# Nanobody substitutions against an Aeropyrum HTH arsR-type domain-containing protein

Target sequence: MVKLEDIISSRGKLKILKVLFRRGQANITLIVRETGLHHRLVSKHIEELKTANIVGERRYGRLRIIYINYGEPKARILRDIVKTLDIS

Starting nanobody (the binder), numbered sequentially: QVQLQESGGGLVQPGGSLRLSCAASGSTFTPIAMGWYRQAPGKQREPVAISISDGRTLYAEPVKGRFTISRDNAQNKVYLQMNSLKPEDTAVYYCWLLPAGSNEGSWGQGTQVTVSS

Computed backbone of the complex, before any changes:
Amino acid sequence: MVKLEDIISSRGKLKILKVLFRRGQANITLIVRETGLHHRLVSKHIEELKTANIVGERRYGRLRIIYINYGEPKARILRDIVKTLDIS
Amino acid sequence: QVQLQESGGGLVQPGGSLRLSCAASGSTFTPIAMGWYRQAPGKQREPVAISISDGRTLYAEPVKGRFTISRDNAQNKVYLQMNSLKPEDTAVYYCWLLPAGSNEGSWGQGTQVTVSS
Repeated sequence: MVKLEDIISSRGKLKILKVLFRRGQANITLIVRETGLHHRLVSKHIEELKTANIVGERRYGRLRIIYINYGEPKARILRDIVKTLDIS
Repeated sequence: QVQLQESGGGLVQPGGSLRLSCAASGSTFTPIAMGWYRQAPGKQREPVAISISDGRTLYAEPVKGRFTISRDNAQNKVYLQMNSLKPEDTAVYYCWLLPAGSNEGSWGQGTQVTVSS
């Protein structure tokens, strides 16, 4: 299981979460475009964030929509880190 | 459980400085983050500055360049040096600490900072 400290230490995961917290939800293509990360890395990070229950996924045919699981306490901490604070 | 005690709040004029201190006790814990939140009247509590165990320091945009967070890991203390204070910095400032393995973290009681002519 991916721990909260591992997520906080990952610039890639924080960049993905910044997109998701700003937009509410996003498909994989939008996340790749806005983070500038390689698609394979984004997909790997998304699966890890799903395992940690930070994000969820809805599918509509081939479209994968990633959303924040606001019921997860770790997600609320990550919101504070990425939404209000300047991540560079 | 972790107990947090803040000190250093008070009344200062615009342009002045304050240094907040927070001591953490009651623990065999490894903090993954320590920092400061604030709550102004009529607003939600928001992060101000966070020190992460990987060495990064994160600041809210309105305080960047004016506030500096620092830690004394040997004494489990965190500090907030607040320079060039403005009336909009008026708030209750809360110390916050996230222990490793925790999903929520711990809060201090808060210390009032008032910046007023």

All structures and binding outcomes here are predictions, with no experimental measurements behind them.

## Step 1

Q: Binder L58, in CDR2, rests against target L85. Does L58V strengthen predicted binding?

A: Yes, predicted binding strengthens, and L58V enters the running best. Valine touches target I81, T84 and L85, although binder P47 loses T84. The shorter, branched side chain probably fits this largely hydrophobic patch more snugly.

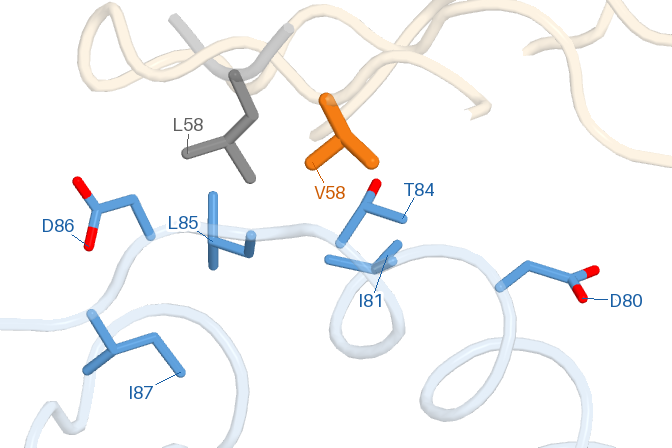
L58V beside target I81, T84 and L85, with the old side chain gray, the new one orange and target residues blue. Throughout, dashed lines are the polar contacts of just the one model drawn; the discussion ignores those that don't recur across predictions.

## Step 2

Q: Binder I32, in CDR1, lies against target E5. Is I32R predicted to bind more strongly or more weakly than the running best?

A: Much more weakly, with no reliable pose. Arginine could in principle pair with E5, but may be too long and polar beside target L4 and I8.

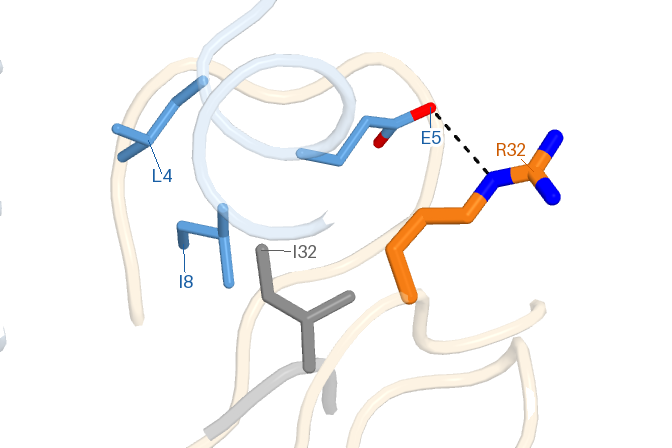
I32R with target L4, E5 and I8.

## Step 3

Q: Binder Y59 (CDR2) makes a backbone hydrogen bond to target T84. In CDR3, L98 contacts target L4 and I77, and S102 grazes L4. Could you say whether Y59F, L98D and S102E together improve or spoil predicted binding?

A: They spoil it badly, leaving the modelled pose uncertain. Putting a charge between hydrophobic residues makes L98D a plausible cause, but the substitutions are not separated.

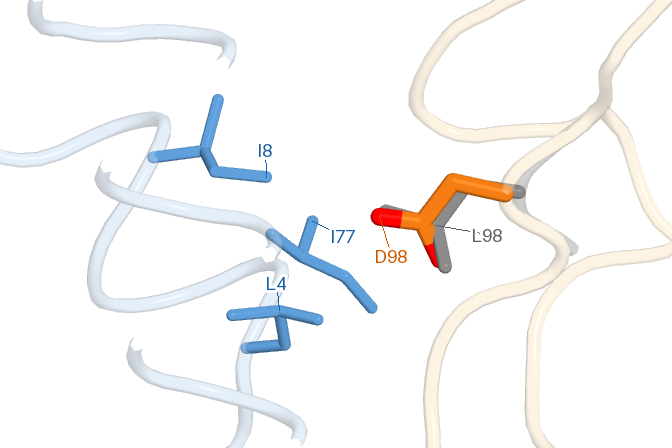
L98D overlaid on the earlier pose, with target L4, I8 and I77.

## Step 4

Q: Binder I50, in CDR2, sits against target D80 and I81. Does I50H strengthen the predicted hold?

A: No, predicted binding stays roughly where it was, so I50 remains. Histidine keeps both contacts, suggesting some tolerance for shape and polarity.

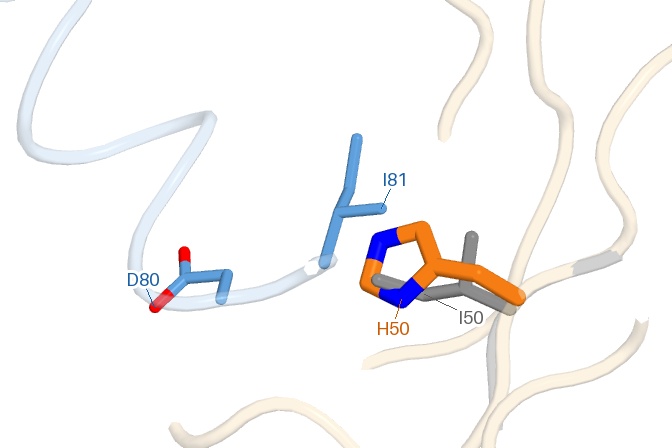
I50H with target D80 and I81.

## Step 5

Q: Binder D54, in CDR2, has no consistent target contact. Which describes D54N in the model: a stronger binder than the running best, or a weaker one?

A: A weaker one. N54 only brushes target I8, while binder R56 loses its hydrogen bond to the I8 backbone and sits near the like-charged target R11. The aspartate may have been offsetting R56's positive charge.

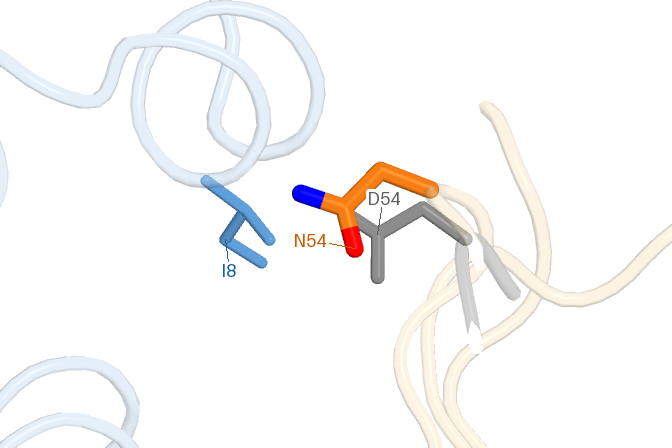
D54N with target I8.

## Step 6

Q: Binder S102 only skims target L4. Would you expect S102D to improve or spoil binding?

A: It is predicted to do neither, and S102 stays. Aspartate also just skims L4, so its charge probably lies outside the main interface.

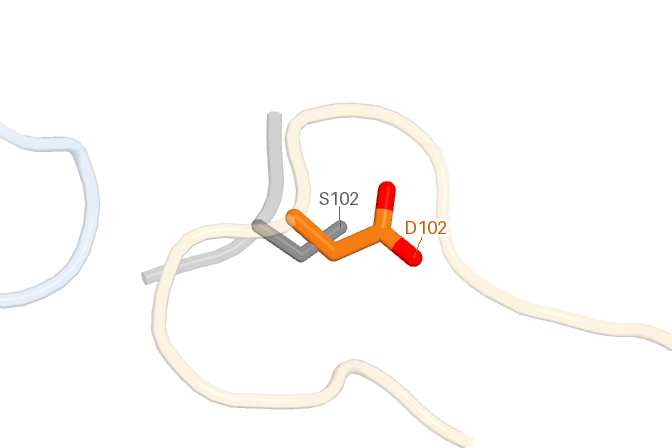
S102D, with no target residue near enough to draw.

## Step 7

Q: Does S102Y, at that same marginal contact with target L4, strengthen predicted binding?

A: No, it is about unchanged, and S102 stays again. Even a large ring makes little contact, suggesting this position faces mostly solvent.

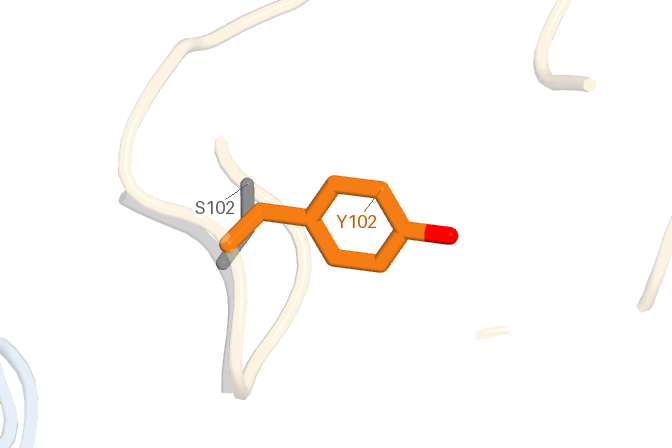
S102Y, with no target residue within drawing range.

## Step 8

Q: Binder I50 still contacts target D80 and I81. Is I50E a stronger or weaker predicted binder than the running best?

A: A far weaker one, without a dependable pose. Since histidine is tolerated, the likely problem is negative charge close to D80 and the hydrophobic I81.

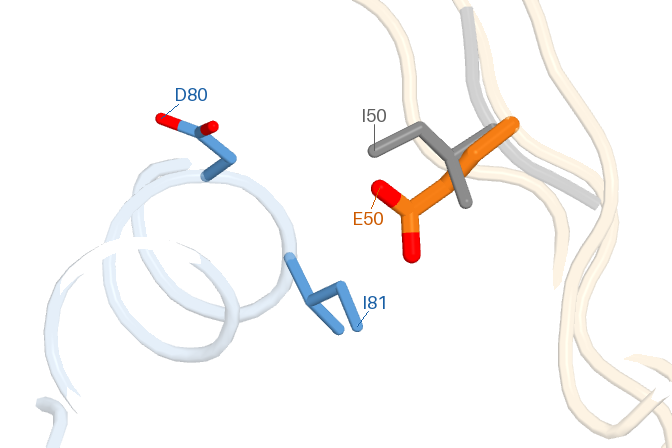
I50E overlaid on the earlier pose, with target D80 and I81.

## Step 9

Q: Binder R56 hydrogen-bonds to the target I8 backbone and touches L85, V58 contacts target I81, T84 and L85, and E104 (CDR3) grazes target I77. Do R56M, V58L and E104Y together tend to improve or spoil predicted binding?

A: They improve it, and all three enter the running best, undoing step 1. M56 lies against target S9 and R11, L58 meets L85 and I87, and Y104 still only grazes I77.

Elsewhere, binder I32 gains target I8 and binder P47 gains T84 and L85, while binder Y37 loses its hydrogen bond and packing with D80 and binder W96 loses I77. Removing a positive charge near R11 may help, but no single substitution can be credited.

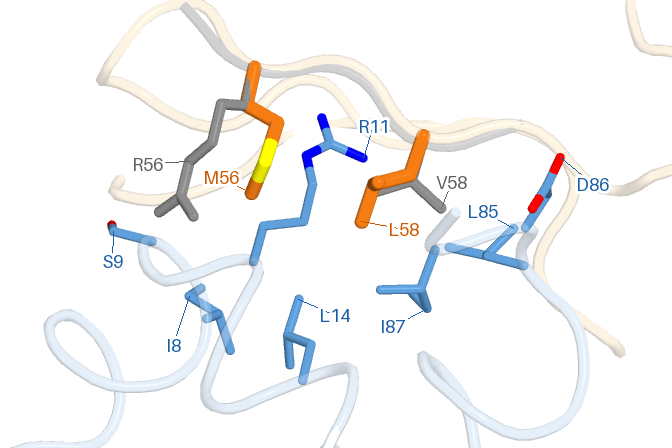
V58L and R56M, with the old binder overlaid on the new pose, beside target I8, S9, R11, L85 and I87.

## Step 10

Q: Binder I50 now contacts target I81 and L85. Does I50L strengthen the predicted hold?

A: No, it stays about level, and I50 is kept. Leucine preserves both contacts and binder W96 regains target I77. Either hydrophobic shape seems to suit this site.

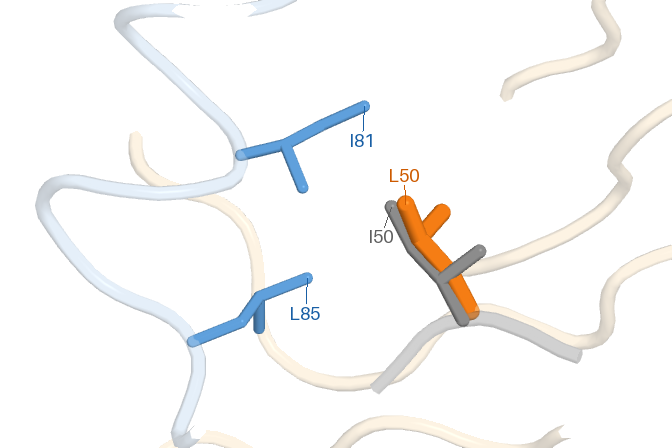
I50L with target I81 and L85.

## Step 11

Q: Binder D54 brushes target S9, M56 rests on S9 and R11, and L98 contacts target L4. Do D54N, M56D and L98Y together make a stronger or weaker predicted binder than the running best?

A: A much weaker one, with no trustworthy pose. Aspartate may forfeit methionine's packing, or tyrosine may crowd L4, but this variant cannot assign the cause.

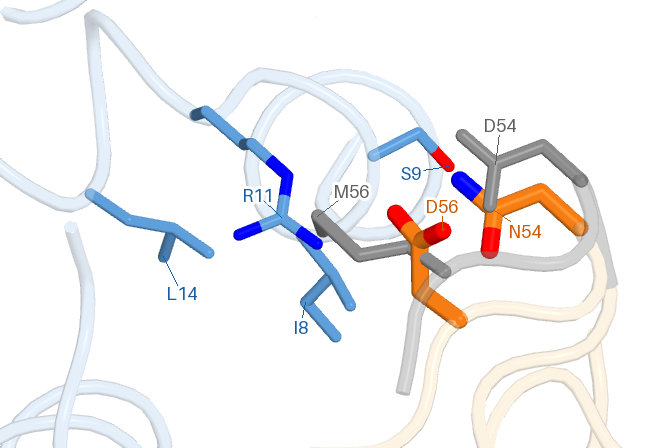
M56D and D54N with target I8, S9, R11 and L14.

## Step 12

Q: Binder A33, in CDR1, lightly touches target I8. Could you say whether A33G improves or spoils predicted binding?

A: It spoils it. Glycine makes no consistent contact, and losing the methyl group may also loosen the loop.

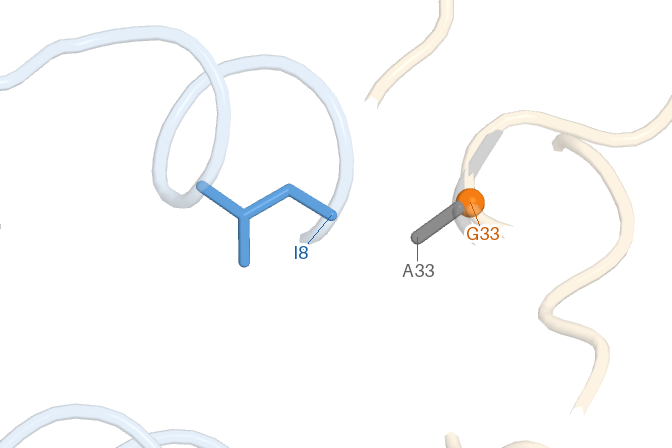
A33G with target I8.

## Step 13

Q: Binder N103, in CDR3, sits against target K74. Does N103L strengthen predicted binding?

A: No, predicted binding gets much weaker. Leucine only grazes K74 and I77. Binder T57 gains a backbone hydrogen bond to target S88 and binder W96 gains I81, but binder P47 loses T84 and binder I52 loses S9. A polar amide probably suits the lysine's surroundings better.

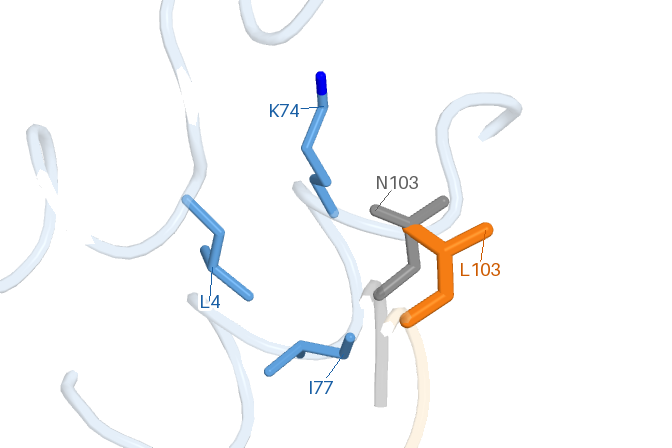
N103L with target L4, K74 and I77.

## Step 14

Q: Binder I52, in CDR2, contacts target S9. Is I52L predicted to be stronger or weaker than the running best?

A: Far weaker. Leucine meets target I8 instead. Binder W96 gains I77, but binder I32 loses I8 and binder L58 loses I87. The altered branching may disturb neighboring packing, though the contacts do not fully explain so large a drop.

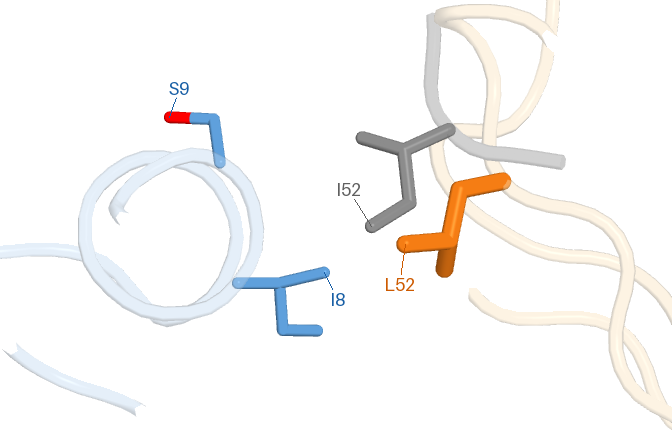
I52L with target I8 and S9.

## Step 15

Q: Binder Y104 makes only glancing contact with target I77. Would you expect Y104D to improve or spoil binding?

A: It is predicted to do neither, so Y104 stays. Aspartate forms a salt bridge with target R76, but an exposed ion pair may barely repay the cost of shedding water.

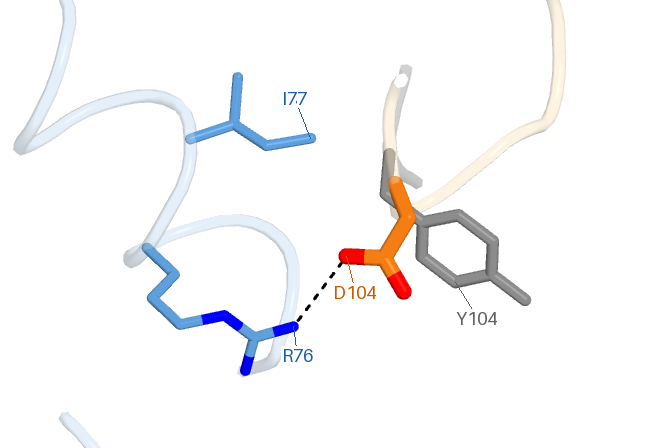
Y104D with target R76 and I77.

## Step 16

Q: Binder D54 brushes target S9, now with M56 nearby. Does D54N strengthen predicted binding?

A: Yes, predicted binding strengthens, and D54N enters the running best. N54 rests against S9 and hydrogen-bonds to its backbone, while binder I32 gains target L4. Unlike in step 5, there is no R56 charge to offset, which may let the neutral amide pay off. This also points to M56D, L98Y or their combination with D54N as the trouble in step 11.

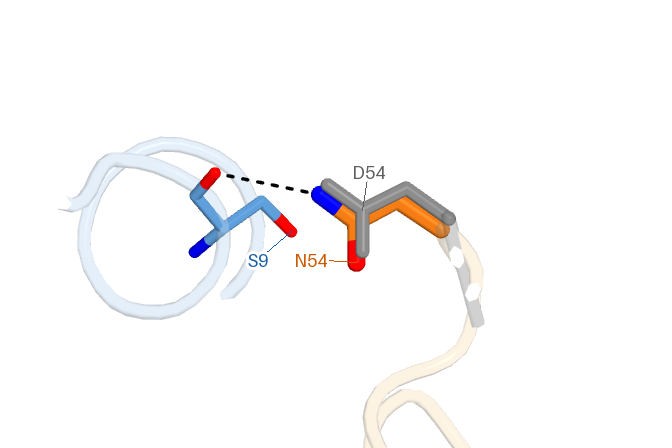
D54N with target S9.

## The final design

The best design carries D54N, R56M and E104Y. It has a confidently modelled interface and is predicted to bind far better than the start.

Final sequence: QVQLQESGGGLVQPGGSLRLSCAASGSTFTPIAMGWYRQAPGKQREPVAISISNGMTLYAEPVKGRFTISRDNAQNKVYLQMNSLKPEDTAVYYCWLLPAGSNYGSWGQGTQVTVSS

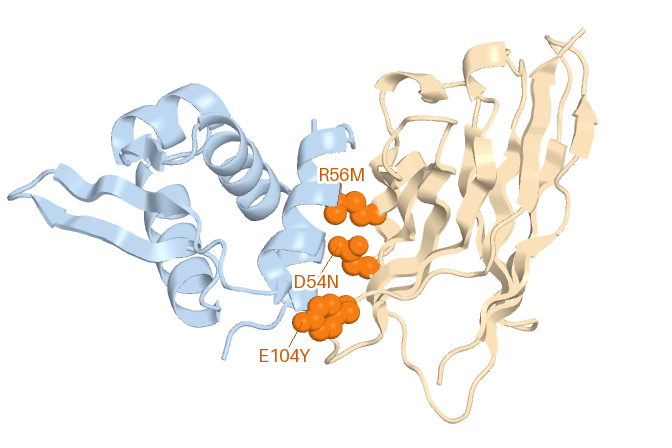
The final complex, with the target pale blue, the binder pale orange and side chains that differ from the start as orange spheres.

## What this target wants

The predictions favor hydrophobic cover on two target surfaces. Binder I32, I52 and L98 cover the helical stretch from L4 to S9, with L98 also reaching I77. Binder P47, I50 and L58 cover the stretch from D80 to I87, where a helix ends in a loop. Position 52 prefers isoleucine to leucine, whereas 50 also accepts leucine or histidine.

Around these surfaces, the predictions favor neutral N54 together with M56 near target S9 and R11, alanine at 33, and polar N103 against target K74. Target D86 makes a backbone hydrogen bond with binder Y59 and a salt bridge with binder K64. Positions 102 and 104 appear permissive.

The predictions argue against arginine at 32, glutamate at 50, glycine at 33, leucine at 103, and N54 alongside R56. Replacing L98 also looks risky, although that evidence comes only from combined substitutions.